# Mutations in a minibinder against a Calditrichota response regulator

A tyrosine on a helix was the only aromatic residue at the binding site of the target, a DNA-binding response regulator from Calditrichota bacterium. Around it lay aliphatic side chains, prolines and scattered polar and charged groups.

Target sequence: MKKIKLLVSSRPKLLSEVIRNLINSQLDMEVVGEVLDPLQLYLYIQKTHVHGIVITPLNANGEPKICSILLNEQHHLKILTLSSKSEAAYLYQFGMKRLRIDDPSPQSIIDTLRSVCDNSNGYQTLLVG

Starting 64-residue binder: SAEDRLLREVDEKMYRVLIDGEGDRALIEEVARLLRRVASGKYDPTIKKLAEKMIEIFEAMARQ

Structure prediction before any mutation:
């Protein structure tokens, strides 16, 4: 079974460890890298196949512009932002307005990532008949 | 090195704009100036090409 490959960009170290452990505890997901700096993040997605990115801004002073930059570079990416200052997470997808996820929990974060990053489930759904 | 310090400064200020969402025009213009120093400096060609791409992005943001 092909695993969902996720990149983590979280500057608070303890939060980064929590996110990594949460993702890696799932049978169908894995963290393939942890990249903090914008230049390195941009370079990483050009060299390495990933399905999505979890970004945790240090300070949520405004909407992160990095999401549109990365999505313009790699249209298939799914980007989830989670801020320690905000009670919401946001999902960014190419060509779509961001989706607000109220009161995110470990399970709702995982369910969201699984739903948007799992290309194979669509074919299995079609075969149910 | 001076090259490493410049890259760290660029990365930190880019982070403030791109990830933390700071919209200060002075900061955005400063990042563009620092990126120009990276693009003209003693850096790996891949880094210099990336800096040139980022200059375009930051200059467009500064005009907003």
């Amino acid at each position: 079974m092909k695993k969902i490959k996720l990149l983590v960009s979280s500057r608070p170290k303890l939060l980064s460890e929590v996110i990594r452990n949460l993702i890696n505890s799932q049978l169908d997901m894995e963290v393939v890298g942890e990249v903090l700096d914008p230049l390195q993040l941009y370079l990483y997605i050009q060299k390495t196949h990933v399905h999505g990115i979890v970004i945790t801004p240090l300070n949520a002073n405004g909407e992160p512009k990095i999401c549109s930059i990365l999505l313009n570079e790699q249209h298939h990416l799914k980007i989830l932002t989670l801020s320690s200052k905000s009670e919401a997470a946001y999902l960014y997808q190419f060509g779509m307005k961001r989706l607000r996820i109220d009161d995110p929990s470990p399970q709702s974060i995982i369910d969201t990532l699984r739903s948007v990053c799992d290309n194979s489930n669509g074919y299995q759904t079609l075969l149910v008949g | 090195s001076a090259e490493d310090r410049l890259l760290r400064e660029v990365d930190e200020k880019m982070y403030r704009v791109l990830i933390d969402g700071e919209g200060d025009r002075a900061l955005i213009e400063e990042v563009a100036r620092l990126l120009r120093r990276v693009a003209s400096g003693k850096y790996d060609p891949t880094i210099k090409k990336l800096a040139e791409k980022m200059i375009e992005i930051f200059e467009a943001m500064a005009r907003q």

The binder's first helix lay against target R11, D37 to L39, P57 to N59, I66 and I69, while its third helix covered L39, Y42, K65 and I69. All structures were predicted, and every effect came from comparing modelled interfaces rather than from measurement. Each mutant was made from the working design, the best binder up to that point, and compared with it.

Mutant 1. E to F at position 12 left predicted affinity essentially unchanged and was not kept. The glutamate had formed a salt bridge with target R11, whereas phenylalanine found no stable partner, so the bridge appeared dispensable.

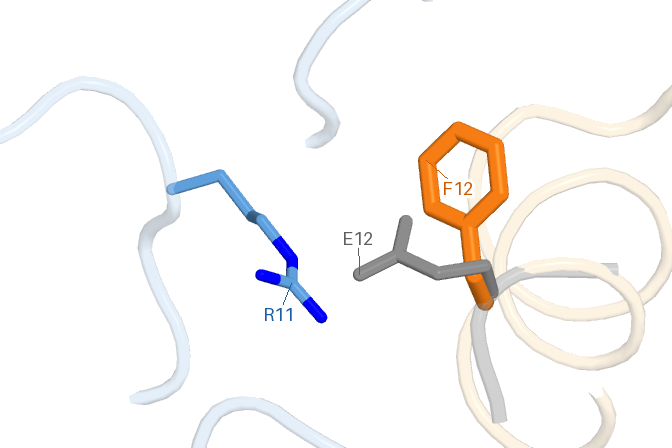
E to F at position 12 near target R11, with the old side chain gray, the new one orange and target residues blue. In every panel, a dashed line is a polar contact in that particular model; the text follows the consensus of the predictions, so the two can differ.

Mutant 2. With D to N at position 11, predicted affinity rose, and this became the working design. The aspartate had sat beside the like charge of target D37. Asparagine still touched D37, reached P38 and L39, and hydrogen-bonded to the L39 backbone. Relief of repulsion probably contributed, along with the new bond.

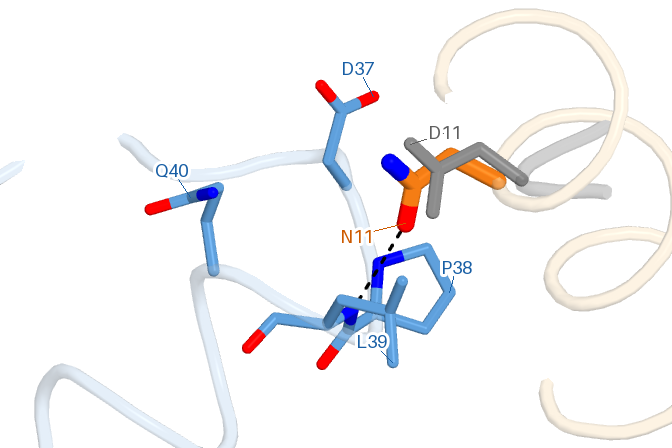
D to N at position 11, beside target D37, P38 and L39.

Mutant 3. V to I at position 10 with N to H at position 11 underperformed in silico and was dropped. Either residue at position 10 only grazed target L39. Histidine lay against target L36 and D37 without the bond to L39, a plausible cost, although neither mutation was tested alone.

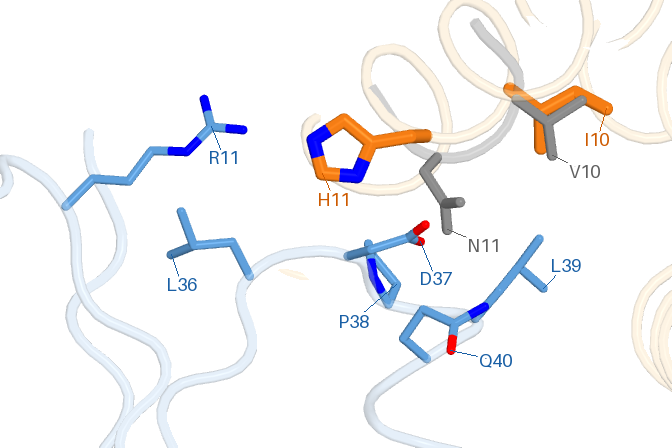
V to I at position 10 and N to H at position 11, near target L36 to Q40.

Mutant 4. Y to E at position 15 made predicted affinity fall sharply and was discarded. The tyrosine had rested against target R11, L36 and P38. Glutamate gained a salt bridge with R11, but lost ring surface and the approach of its charge to target D37 apparently outweighed that.

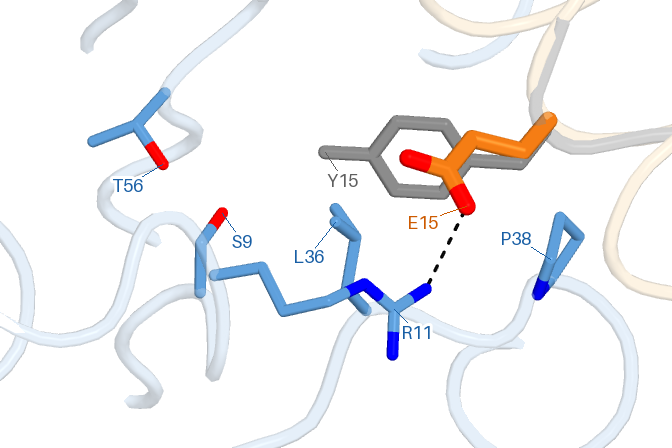
Y to E at position 15, among target R11, L36 and P38.

Mutant 5. After I to E at position 19, predicted affinity fell steeply, and isoleucine stayed. It had spanned target P57 and I66, while glutamate touched only I66. A carboxylate was probably costly in so nonpolar a recess.

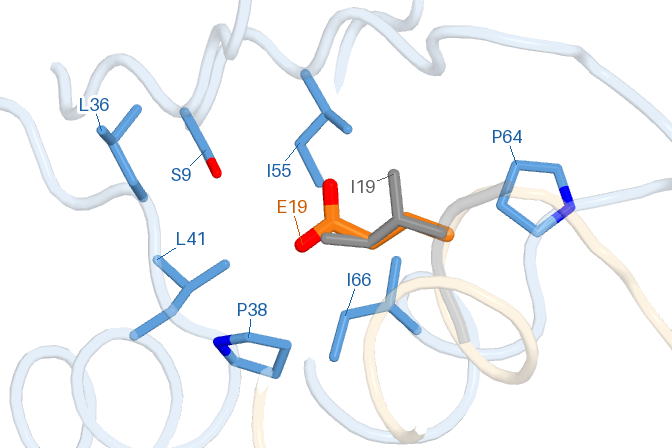
I to E at position 19, near target P38, L41, I55 and I66.

Mutant 6. L to Y at position 18 underperformed badly in silico and was rejected. Tyrosine retained both the side-chain contacts with target I66 and I69 and the main-chain hydrogen bonds with K65 and I66. These contacts did not explain the loss, though the larger ring may have fitted poorly.

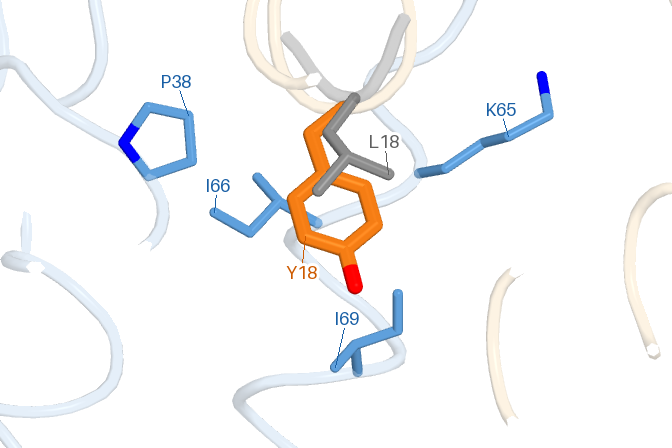
L to Y at position 18, beside target K65, I66 and I69.

Mutant 7. N to K at position 11 performed about as well as the working design in silico, and asparagine was retained. Lysine gave up target P38 and the hydrogen bond to L39 but formed a salt bridge with D37, apparently an even exchange.

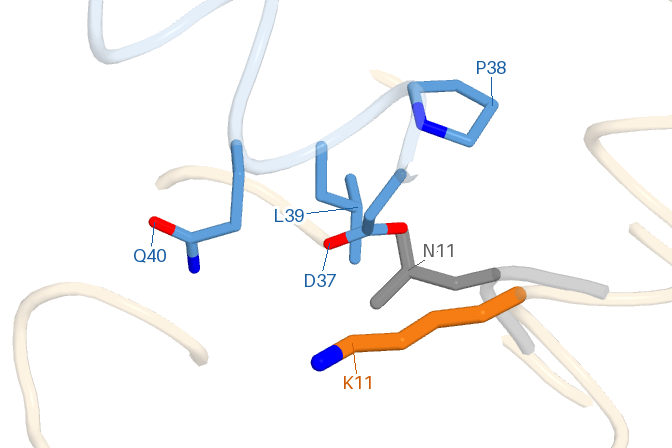
N to K at position 11, beside target D37 and L39.

Mutant 8. When N to L at position 11 was paired with Y to F at position 15, predicted affinity fell heavily, and neither was kept. Leucine could not hydrogen-bond to target L39, and phenylalanine, still against R11, traded L36 and P38 for L58. Both mutations removed polar groups, but their effects could not be separated.

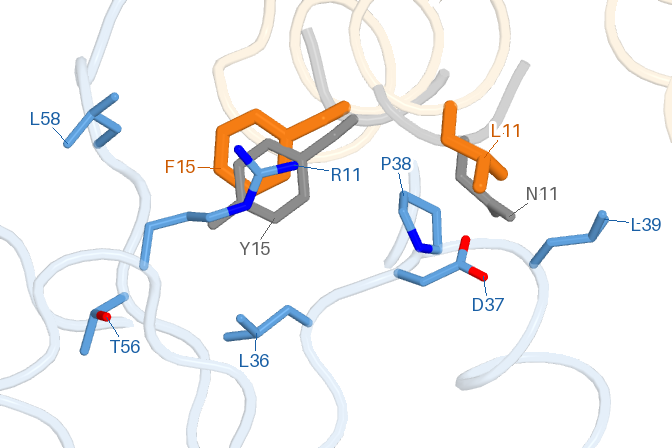
N to L at position 11 and Y to F at position 15, near target R11, D37, L39 and L58.

Mutant 9. K to V at position 53 with M to V at position 61 greatly underperformed in silico and was set aside. The valines still touched target Y42 and K65, respectively, but the lysine's hydrogen bond to Y42 and salt bridge with E73 vanished. Valine's low helix propensity may also have mattered at either position.

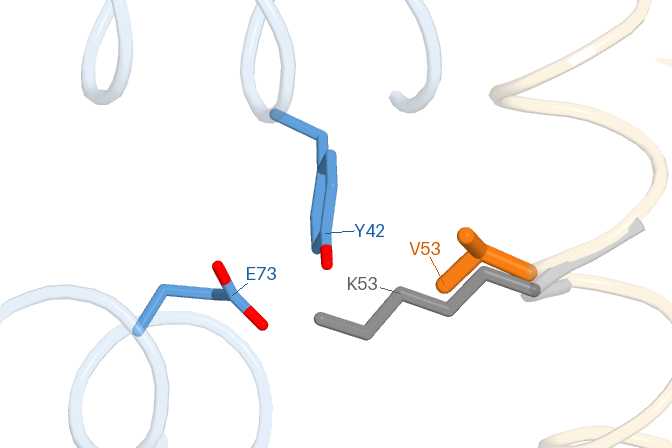
K to V at position 53, near target Y42 and E73.

Mutant 10. L to F at position 50 made little difference to predicted affinity and was not adopted. Phenylalanine kept target L39 and Y42 but lost L43, and binder N11 and M14 slipped off L39. The added bulk seemed merely to redistribute contacts.

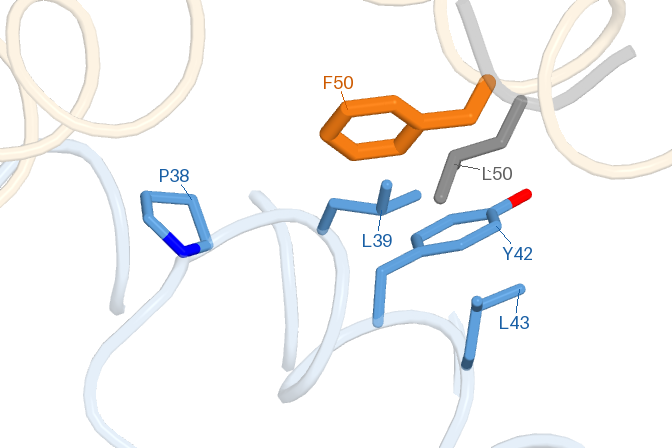
L to F at position 50, beside target L39, Y42 and L43.

Mutant 11. D to E at position 20 with I to K at position 57 outperformed the working design in silico and replaced it. Glutamate lost the aspartate's salt bridge with target R11 but kept its bond to the L58 backbone, touched P57, and hydrogen-bonded to both the backbone and side chain of N59. Lysine, like isoleucine, lay against target I69. The closer engagement of the loop may have helped, but neither mutation was isolated.

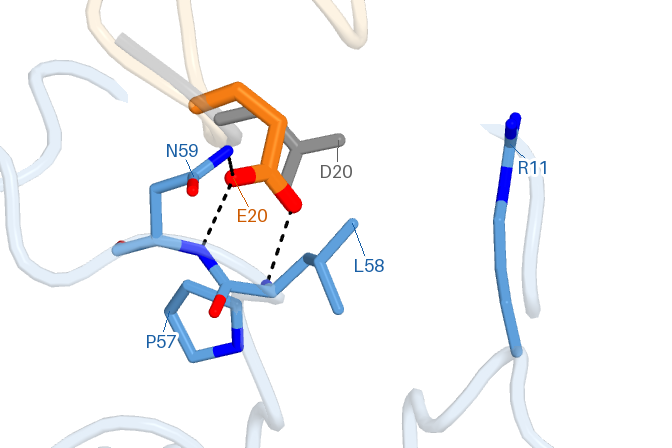
D to E at position 20, near target R11, P57, L58 and N59.

Mutant 12. I to M at position 19 brought a large fall in predicted affinity and was abandoned. Methionine held target I66 but lost P57, and binder E20 lost its bonds to N59. Hydrophobicity alone seemed insufficient, suggesting that isoleucine's branched shape mattered.

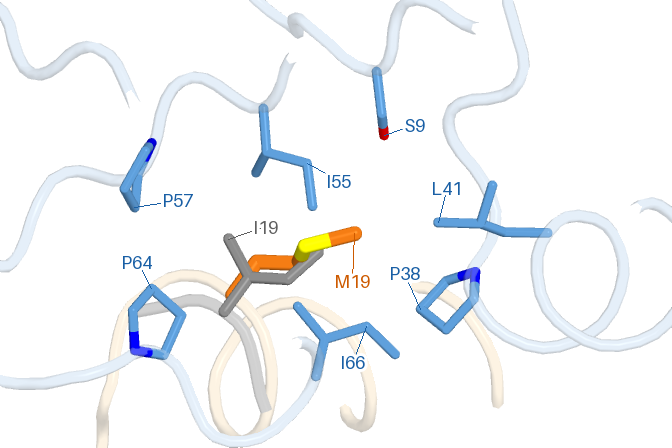
I to M at position 19, near target I55, P57 and I66.

Mutant 13. M to F at position 14 with E to Y at position 20 underperformed severely in silico and was not pursued. The methionine had covered target P38 and L39, and the glutamate had held the P57 to N59 loop. The mutant could not be placed reliably, so its contacts offered no explanation.

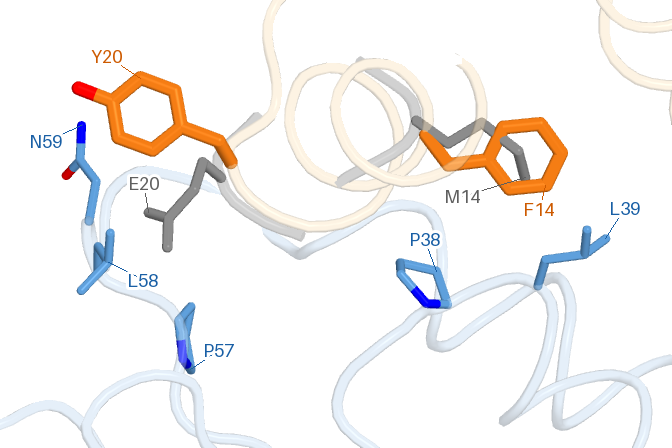
M to F at position 14 and E to Y at position 20, with target P38, L39 and P57 to N59.

Mutant 14. With I to T at position 47, predicted affinity held about level, and isoleucine remained. It had only brushed target Q40 and L43, and threonine made no lasting contact, as expected of a peripheral position.

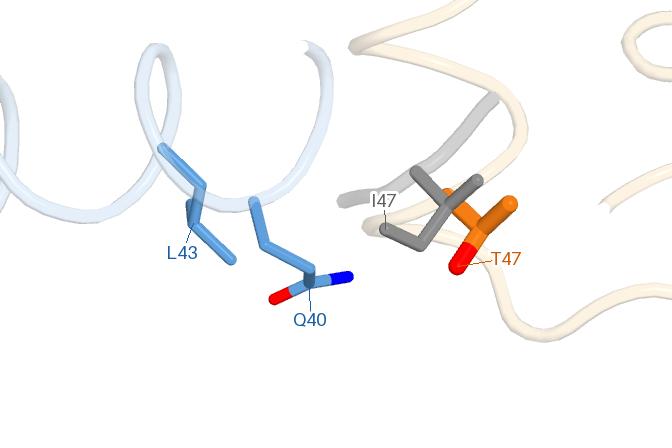
I to T at position 47, near target Q40 and L43.

Mutant 15. Predicted affinity fell with L to R at position 50, which was discarded. Arginine kept target L39 and Y42 and added a salt bridge with E73, while binder L18 lost target I69. Accommodating a long, charged side chain may have cost more than the bridge returned.

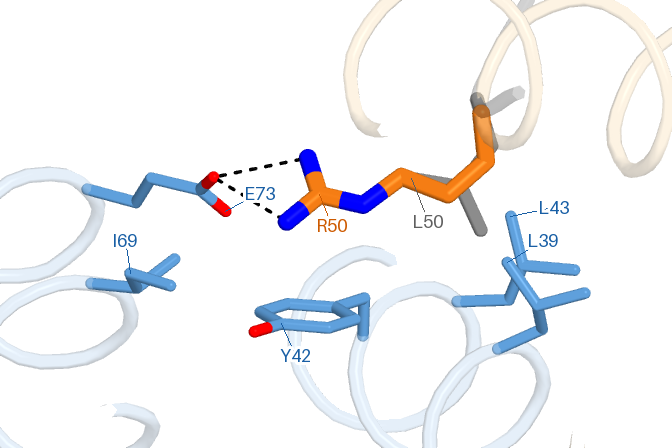
R in place of L at position 50, among target L39, Y42 and E73.

Mutant 16. I to W at position 19 with M to F at position 54 underperformed in silico and was not carried forward. Tryptophan kept target I66 and reached P38, L41 and I55, while phenylalanine added L39 and I69 to Y42. Target P57 was again lost, as with every replacement at position 19, although position 54 may have shared responsibility.

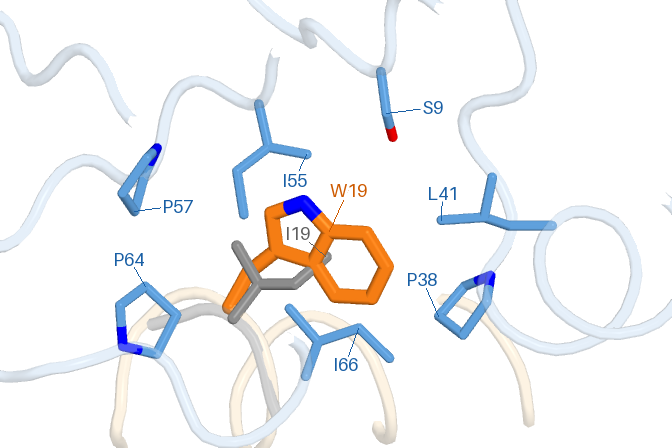
I to W at position 19, among target P38, L41, I55, P57 and I66.

Mutant 17. On changing L to G at position 50, predicted affinity rose, and the mutant became the working design. Glycine only skimmed target L39, Y42 and L43, but binder K53 and K57 settled against Y42, and K57 formed a salt bridge with E73. Removing the side chain may have let the third helix seat better.

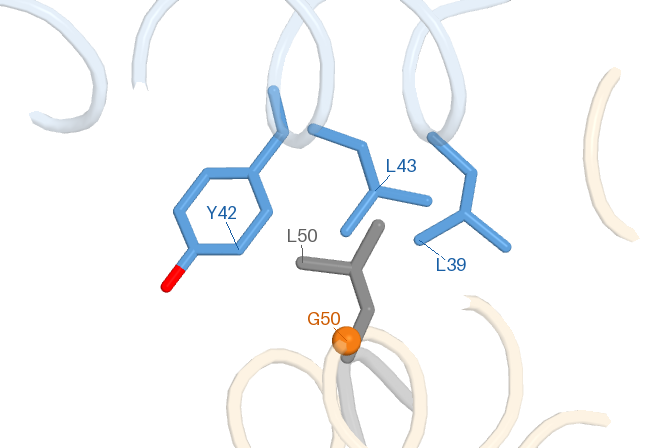
L to G at position 50, beside target L39, Y42 and L43.

The best design carried D to N at position 11, D to E at position 20, L to G at position 50 and I to K at position 57. It far outperformed the starting binder in silico, with a confidently predicted interface.

Final binder: SAEDRLLREVNEKMYRVLIEGEGDRALIEEVARLLRRVASGKYDPTIKKGAEKMIEKFEAMARQ

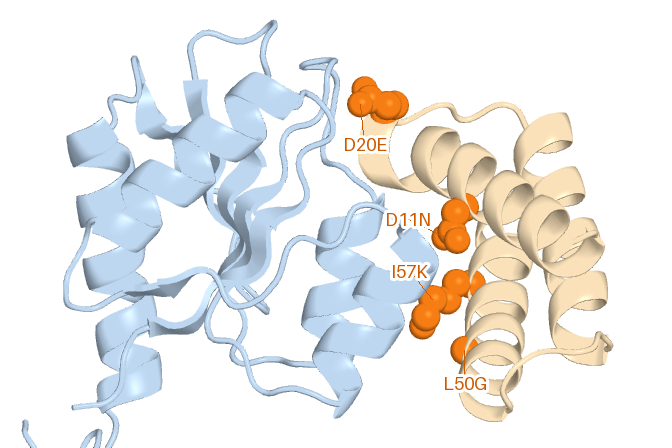
The final complex, with the target pale blue, the binder pale orange and side chains that differ from the start as orange spheres.

The predictions favored closely fitted side chains on the binder's first helix: leucine at 18 against target I66 and I69, isoleucine at 19 between P57 and I66, and tyrosine at 15 over R11 and P38, with M14 covering P38 and L39. Position 11 suited asparagine or lysine, which could engage the target's L39 backbone or D37. Glutamate at 20 bonded to the target's L58 and N59, though it was favored only as tested with lysine at 57. On the third helix, the models favored glycine at 50, with binder K53, M54 and K57 around target Y42 and K57 paired with E73. Binder positions 12 and 47 tolerated the changes tried.

The predictions disfavored acidic residues at 11 and 15 near target D37, tyrosine at 18, every tested replacement at 19, arginine at 50, and paired valines at 53 and 61. Extra bulk or an added salt bridge did not by itself raise predicted affinity.